User: The target is a tetratricopeptide repeat protein from Streptomyces, possibly a single domain of it, and the binder is a nanobody.

Target: MIHAKLGDLTAAEEHLHLALDIHGLDRKRTRAIVLADLGHVQLKRGNSETALATWREFLDCADGVQSVRINDGLTNIAARVTSMPDSRAAAELGERIAARA

Starting nanobody: QVQLVESGGGLVQAGGSLRLSCAASGSTSSIDARGWYRQAPGKQRDFLAVIWSNGFKVYADSVKGRFTISRDNAKNTAYLQMNSLKVEDTAVYYCAANNFRGGGRRYWGQGTQVTVSS

Here is the predicted structure of the unmutated complex.
Amino acid sequence: MIHAKLGDLTAAEEHLHLALDIHGLDRKRTRAIVLADLGHVQLKRGNSETALATWREFLDCADGVQSVRINDGLTNIAARVTSMPDSRAAAELGERIAARA
Amino acid sequence: QVQLVESGGGLVQAGGSLRLSCAASGSTSSIDARGWYRQAPGKQRDFLAVIWSNGFKVYADSVKGRFTISRDNAKNTAYLQMNSLKVEDTAVYYCAANNFRGGGRRYWGQGTQVTVSS
């Protein structure tokens, strides 16, 4: 988890979007790791619904992928979603996390 | 509906240990995650640890290596083993349970006081 000031969070989000462009759709594992980090930055910036949507895309990319880095990303997302305010988006994400073997 | 009851809090000297228990009753088969939080006076409620039904465990950095979350599904109980306690750990400790189905619902216990003296 990166602790950053507001201006640092803006730059971090821009760099993560650039990383998604570079790694494209053909590198599922690397893309999923970037999406996990992007969602955390979006949440720290106060964009909770955007973060939840980004993490749904993380789960789509991570489906069927076996990786320690993916499991670490998932574990951190799982902690955050349990402590977020109730919402339909958070509940849907939580259901997908709970169902993952 | 899920009801949660914490126990095991109390007064302990710094360096000591306590084990908190959180017994769940009601629709416990629908619980996807069990967590522990704490709140010191004048502060926000802080996340400590969570254990998911699929085995995921996560700890806050402030308690890694000192606190261990576990569960006993047969007793519908989650536990927080707290070792190497510090005065800064003084707080009301709350357990929580998440049921993400049916629109998402989080249940809270009433809390148990932990006081760590120097």

Where is the site?

Advisor: It spans the target's C-terminal helices and their connecting loop, roughly Asn71 to Arg100. Numbering runs sequentially along each chain, without an antibody scheme. All structures and outcomes here come from computation, not measurement.

User: Give a verdict on Gly104Ile in CDR3: tighter, looser or the same predicted binding?

Advisor: Tighter. Glycine only grazes target Asp86 and Ala91. Isoleucine packs against both and Ala90, and its backbone hydrogen-bonds to Asp86. Filling this space with a nonpolar side chain apparently outweighs packing lost at binder Tyr37 and Val50. This design becomes the current lead.

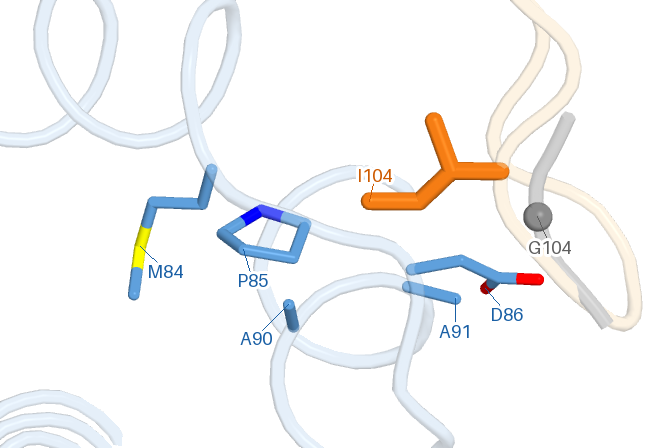
Gly104Ile near target Asp86, Ala90 and Ala91, with the old side chain gray, the new one orange and target residues blue. Each close-up shows one of several predicted models, with close polar atoms joined by dashes; a bond that most other predictions lack is treated as absent in the text.

User: Does Arg106Lys, also in CDR3, leave predicted binding better or worse than the current lead's?

Advisor: Far worse. Arginine hydrogen-bonds to the backbone of target Thr82 and Met84, whereas lysine yields no reliable pose. Positive charge seems insufficient without arginine's broad guanidinium group, which can bridge neighboring carbonyls.

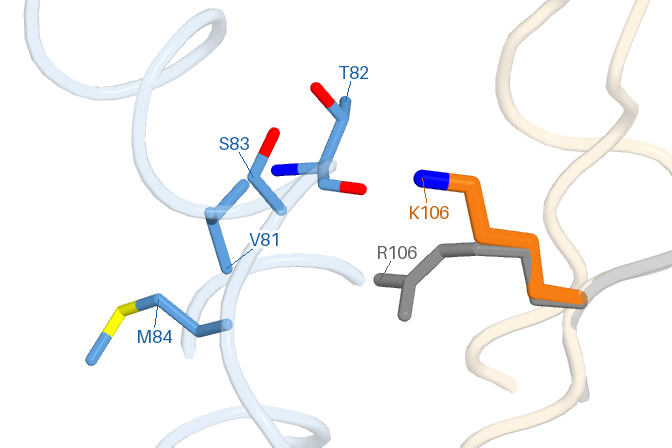
Arg106Lys overlaid on the earlier pose, near target Thr82 and Met84.

User: With Asp32Ala in CDR1 and Gly103Trp in CDR3, is binding predicted to be stronger or weaker?

Advisor: Much weaker. In the current lead, Asp32 rests against target Ala98, and Gly103 skims Asp86 and Ala91. The new design cannot be placed confidently. Tryptophan might crowd the loop, but either substitution could be responsible.

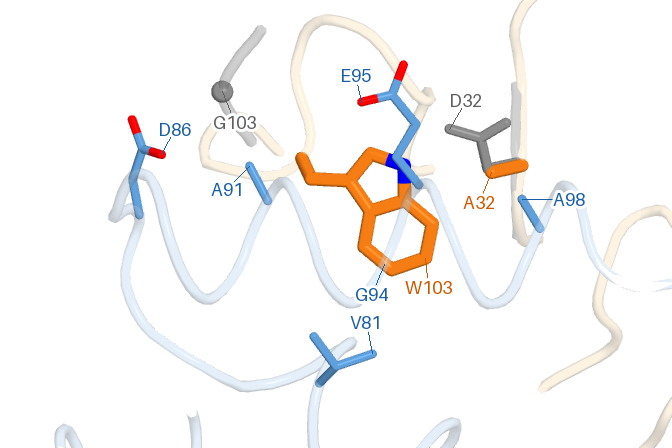
Asp32Ala and Gly103Trp overlaid on the earlier pose, near target Asp86, Ala91 and Ala98.

User: What is the verdict on Ser53Ala in CDR2 with Phe100His in CDR3?

Advisor: Far looser, by prediction. Ser53 hardly reaches target Ala98, while Phe100 lies against Val81, Thr82, Ala91, Gly94 and Glu95. No dependable pose emerges. Polar histidine may suit that largely nonpolar patch poorly, though its effect isn't isolated.

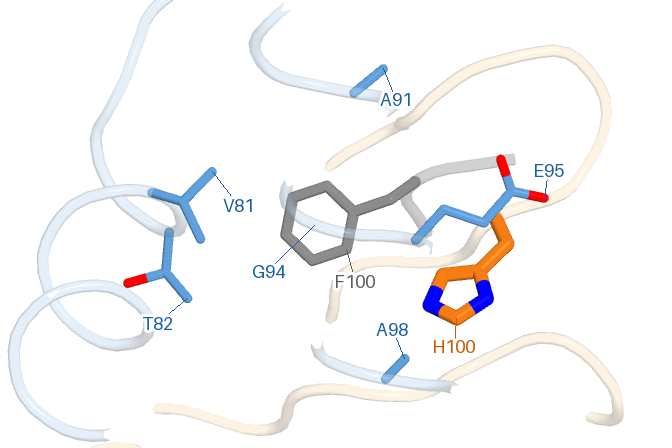
Phe100His overlaid on the earlier pose, near target Val81, Ala91 and Gly94.

User: Is Arg106Leu better or worse?

Advisor: Predicted binding is worse. Leucine's side chain cannot donate arginine's hydrogen bonds and merely brushes target Thr82. Binder Ile104 also loses its hold on target Asp86 and Ala90. New contacts from binder Asn98 and Arg105 apparently don't compensate.

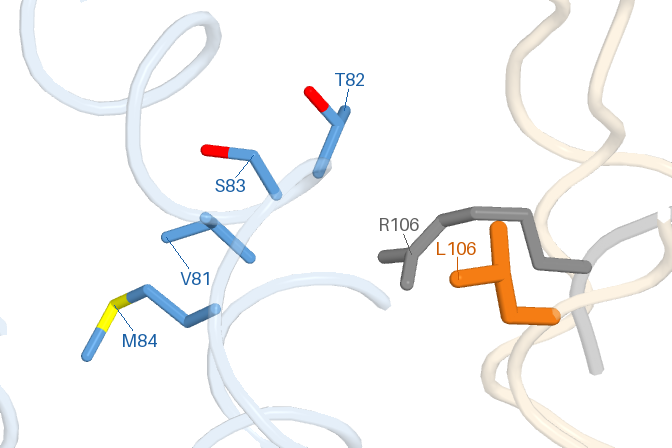
Arg106Leu near target Thr82 and Met84.

User: Stronger or weaker for Lys57Ile with Val58Ala, both in CDR2?

Advisor: Stronger, in the prediction. Position 57 only grazes target Thr75 with either residue. Ala58 keeps valine's packing on Thr75 but gives up Ala79, which binder Val50 picks up. A smaller side chain may let the surfaces settle together, but neither substitution can be credited alone. Both join the current lead.

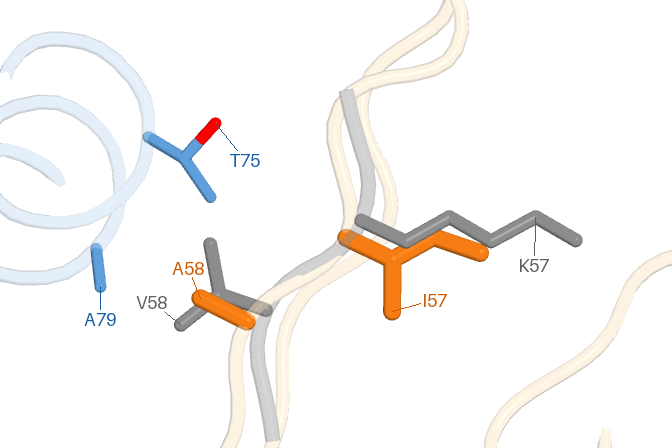
Lys57Ile and Val58Ala near target Thr75 and Ala79.

User: And Arg106Met: tighter, looser or the same?

Advisor: It is predicted to be much looser. Arginine now bonds to the backbone of target Val81, Thr82 and Met84; methionine instead leans on Pro85. Binder Ile104 also lets go of target Asp86. A long side chain without hydrogen-bond donors seems a poor replacement.

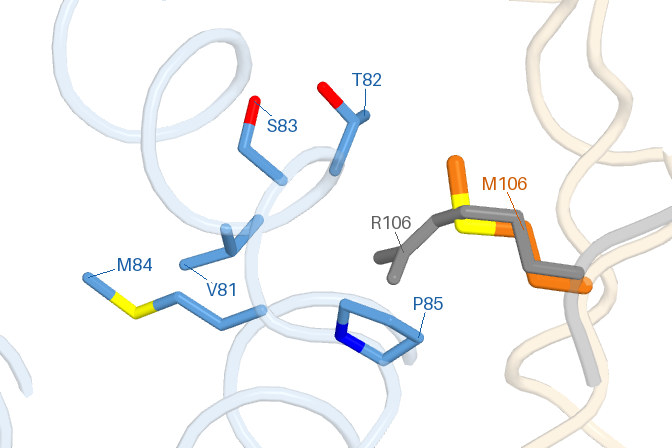
Arg106Met near target Val81, Thr82, Met84 and Pro85.

User: Do Ile57Leu and Phe100Gln together make things better or worse?

Advisor: Far worse, as modelled. Ile57 has little contact with target Thr75, whereas Phe100 covers Val81, Thr82, Gly94 and Glu95. The pair gives no credible pose. Trading a buried ring for a polar amide is the likelier cause, though the two effects aren't separated.

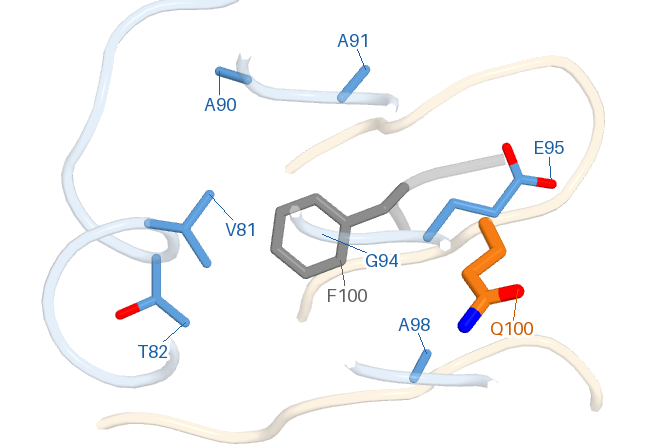
Phe100Gln overlaid on the earlier pose, near target Val81, Gly94 and Glu95.

User: Stronger or weaker for Phe100Leu alone?

Advisor: Predicted binding is much weaker, with no trustworthy pose. Leucine is hydrophobic too, so shape probably matters: its short, branched side chain may not span target Val81 to Glu95 as the flat ring does.

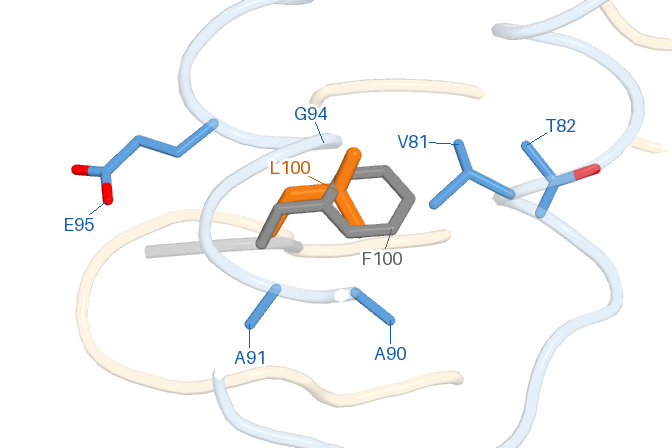
Phe100Leu overlaid on the earlier pose, near target Val81, Gly94 and Glu95.

User: Give a verdict on Trp52Tyr in CDR2.

Advisor: Tighter, as computed. Tyrosine keeps tryptophan's packing on target Ala78, Thr82, Ile97 and Ala98, loses Val81 and Gly94, and adds a hydrogen bond to the Ala78 backbone. That bond plausibly repays the smaller ring, although neighboring contacts shift too. Tyr52 enters the current lead.

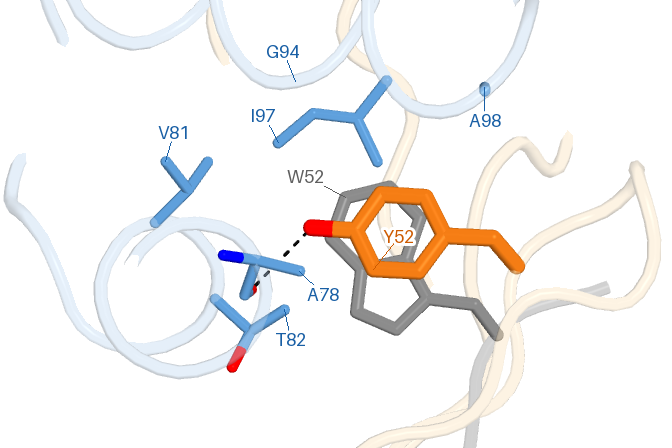
Trp52Tyr near target Ala78, Thr82, Ile97 and Ala98.

User: Is Ser30Gly in CDR1 better or worse?

Advisor: Neither; predicted binding looks about equal. Neither residue touches the target consistently, and added packing by binder Asp32 and Tyr37 makes no evident difference. Ser30 stays.

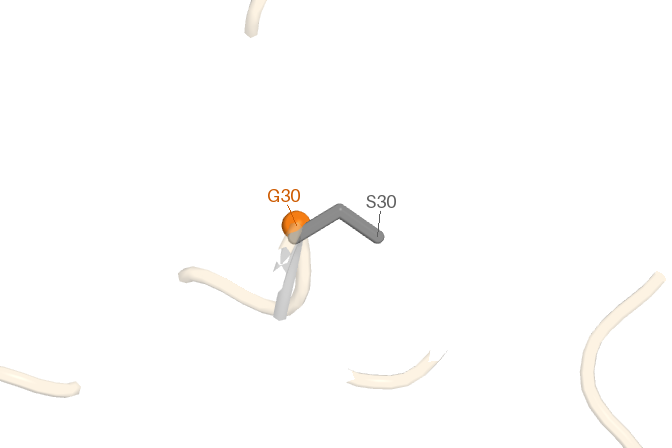
Ser30Gly, with no target residue close enough to draw.

User: Does Ile104Lys come out stronger or weaker?

Advisor: Much weaker, by prediction. Lysine gains a salt bridge to target Asp86 and a hydrogen bond to the Met84 backbone, but loses isoleucine's backbone bond to Asp86 and packing on Ala90. Binder Arg106 also loses its bond to target Val81. An exposed salt bridge may be worth less than a snug nonpolar fit.

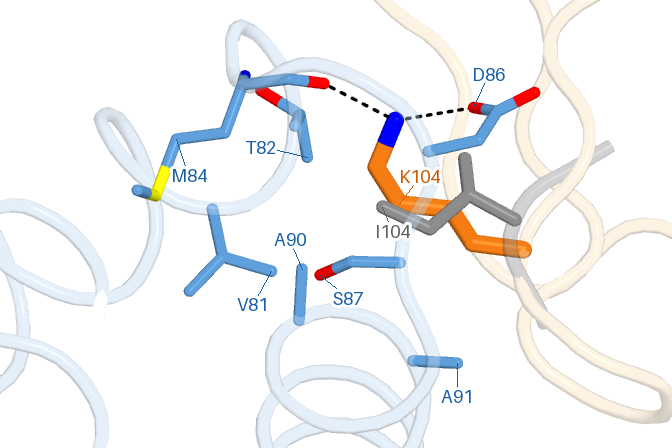
Ile104Lys near target Met84, Asp86, Ala90 and Ala91.

User: Tighter, looser or the same with Phe100Tyr?

Advisor: Far looser in the model. Both rings contact target Val81, Ala91, Gly94 and Glu95, so those contacts don't explain it. Binder Arg106 does lose its bond to target Val81 and packing on Thr82, perhaps because the extra hydroxyl is hard to accommodate.

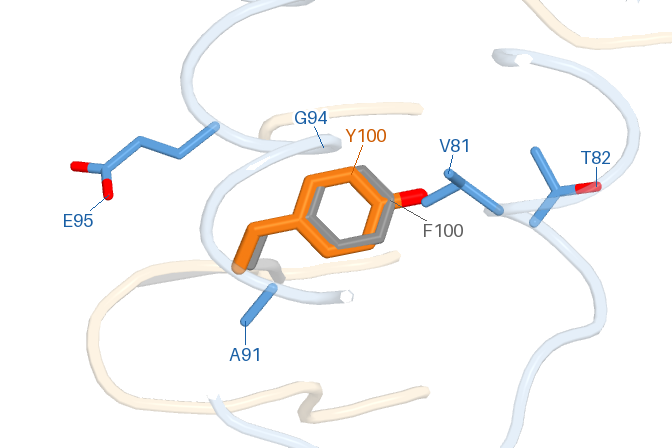
Phe100Tyr near target Val81, Ala91, Gly94 and Glu95.

User: Better or worse for Tyr52Asp with Asn54Arg, both in CDR2?

Advisor: The prediction is far worse, and the pose is unresolved. The pair removes tyrosine's packing and bond to target Ala78, along with asparagine's bonds to the backbone of target Ile97, Ala98 and Arg100. Either charged replacement could be a poor fit.

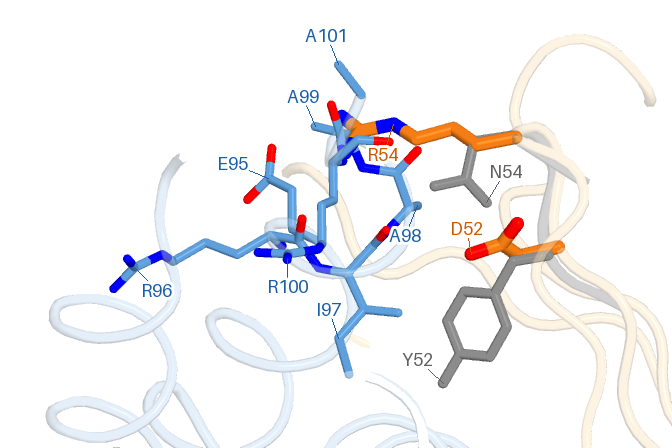
Tyr52Asp and Asn54Arg overlaid on the earlier pose, near target Ile97, Ala98 and Arg100.

User: Is Ala58Gly with Ile104Met stronger or weaker?

Advisor: Modelled binding is much weaker. Glycine gives up alanine's packing on target Thr75. Methionine still covers Asp86, Ala90 and Ala91, but the backbone bond to Asp86 disappears. Binder Tyr37 and Phe56 also lose contacts. Both substitutions add flexibility, and either might unsettle the interface.

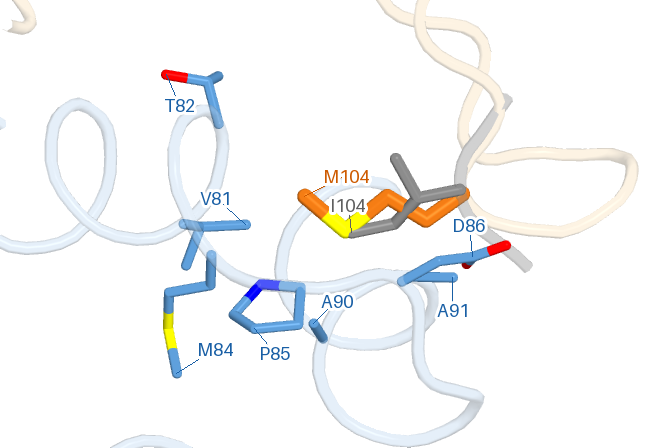
Ile104Met near target Asp86, Ala90 and Ala91.

User: What is the verdict on Phe100Met?

Advisor: Predicted to be looser. Methionine retains target Val81, Ala91 and Gly94 but misses Glu95. Its flexible, nonpolar chain may partly mimic the ring, which would fit a milder loss than with leucine or tyrosine.

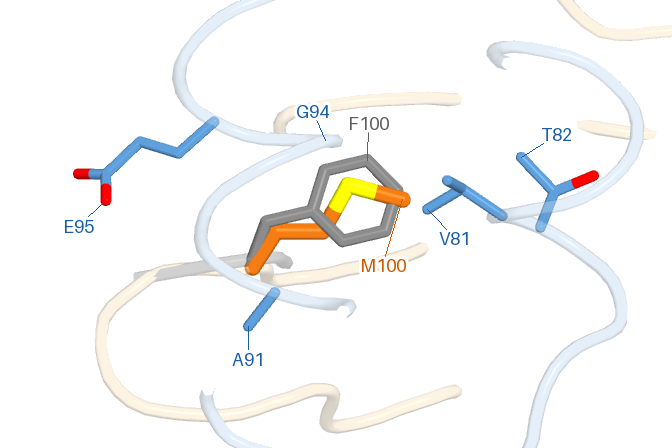
Phe100Met near target Val81, Ala91, Gly94 and Glu95.

User: Do Val50Pro in CDR2 and Ile104Trp leave the design better or worse?

Advisor: Far worse, as computed. Proline adds target Ala79 to valine's Thr82 contact, and tryptophan extends isoleucine's packing to Val81 and Thr82. Yet the backbone bond to Asp86 goes, as does binder Arg106's bond to target Val81. Tryptophan may crowd that arginine, or proline may distort its strand.

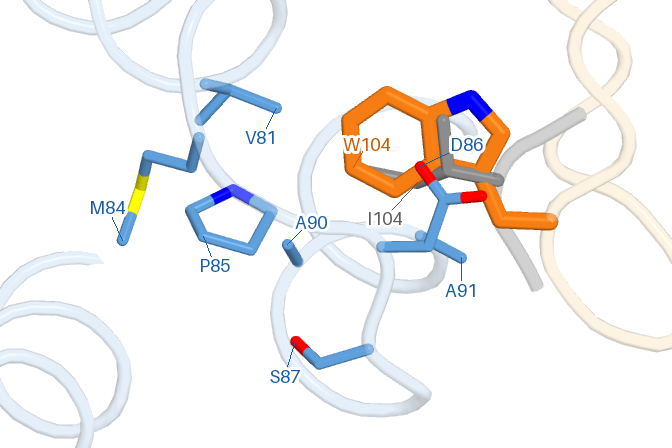
Ile104Trp near target Val81, Asp86, Ala90 and Ala91.

User: Stronger or weaker for Ile104Gly?

Advisor: Much weaker, by prediction. Restoring glycine forfeits the packing on target Asp86, Ala90 and Ala91 and the backbone bond to Asp86. Binder Arg106 again loses its bond to target Val81, suggesting that isoleucine also steadies its neighbor.

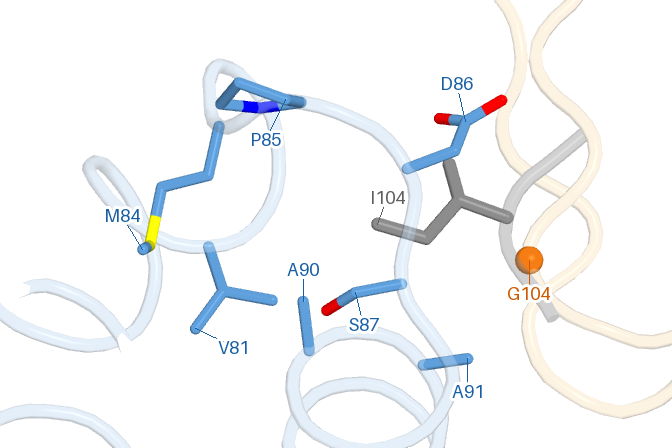
Ile104Gly near target Asp86, Ala90 and Ala91.

User: Tighter, looser or the same for Arg101His in CDR3?

Advisor: About the same, as modelled. Arginine scarcely touches target Glu95, while histidine packs against it and forms a hydrogen bond. That bond may merely replace one with water. Arg101 stays.

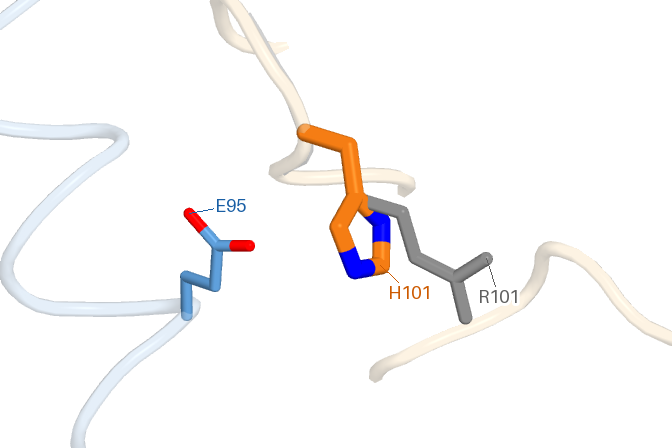
Arg101His near target Glu95.

User: Which design is best overall?

Advisor: The one carrying Trp52Tyr, Lys57Ile, Val58Ala and Gly104Ile. It is predicted to bind far better than the start, with a confidently modelled interface.

Its sequence: QVQLVESGGGLVQAGGSLRLSCAASGSTSSIDARGWYRQAPGKQRDFLAVIYSNGFIAYADSVKGRFTISRDNAKNTAYLQMNSLKVEDTAVYYCAANNFRGGIRRYWGQGTQVTVSS

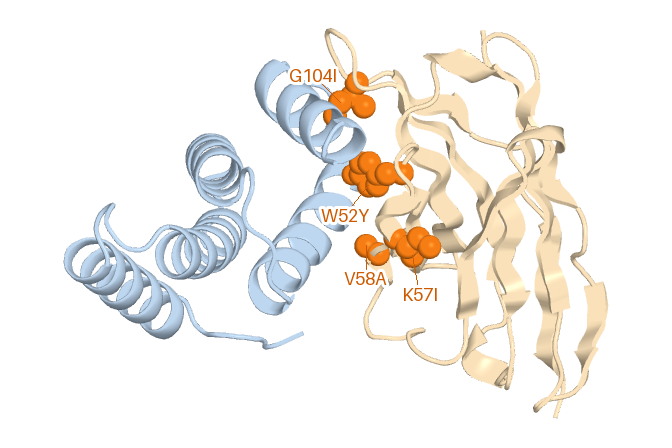
The final complex, with the target pale blue, the binder pale orange and side chains that differ from the start as orange spheres.

User: What does this target want from a binder?

Advisor: The predictions favor nonpolar side chains fitted to its helices, anchored by hydrogen bonds to its backbone. In CDR3, that means phenylalanine at 100 against target Val81, Ala91 and Gly94; isoleucine at 104 against Asp86, Ala90 and Ala91; and arginine at 106 bonding to Val81, Thr82 and Met84.

In CDR2, they favor tyrosine at 52, which both packs and bonds at target Ala78, and Ile57 paired with a small Ala58 beside target Thr75. Binder Asn54 bonds to the end of the target's last helix, while binder Tyr37, Phe47, Val50 and Phe56 support the interface, though none is tested alone.

The predictions argue against replacing Phe100 or Arg106, even conservatively, against glycine or lysine at 104, and against charging 52 and 54 together. Extra contacts bring no predicted gain where existing backbone bonds are lost.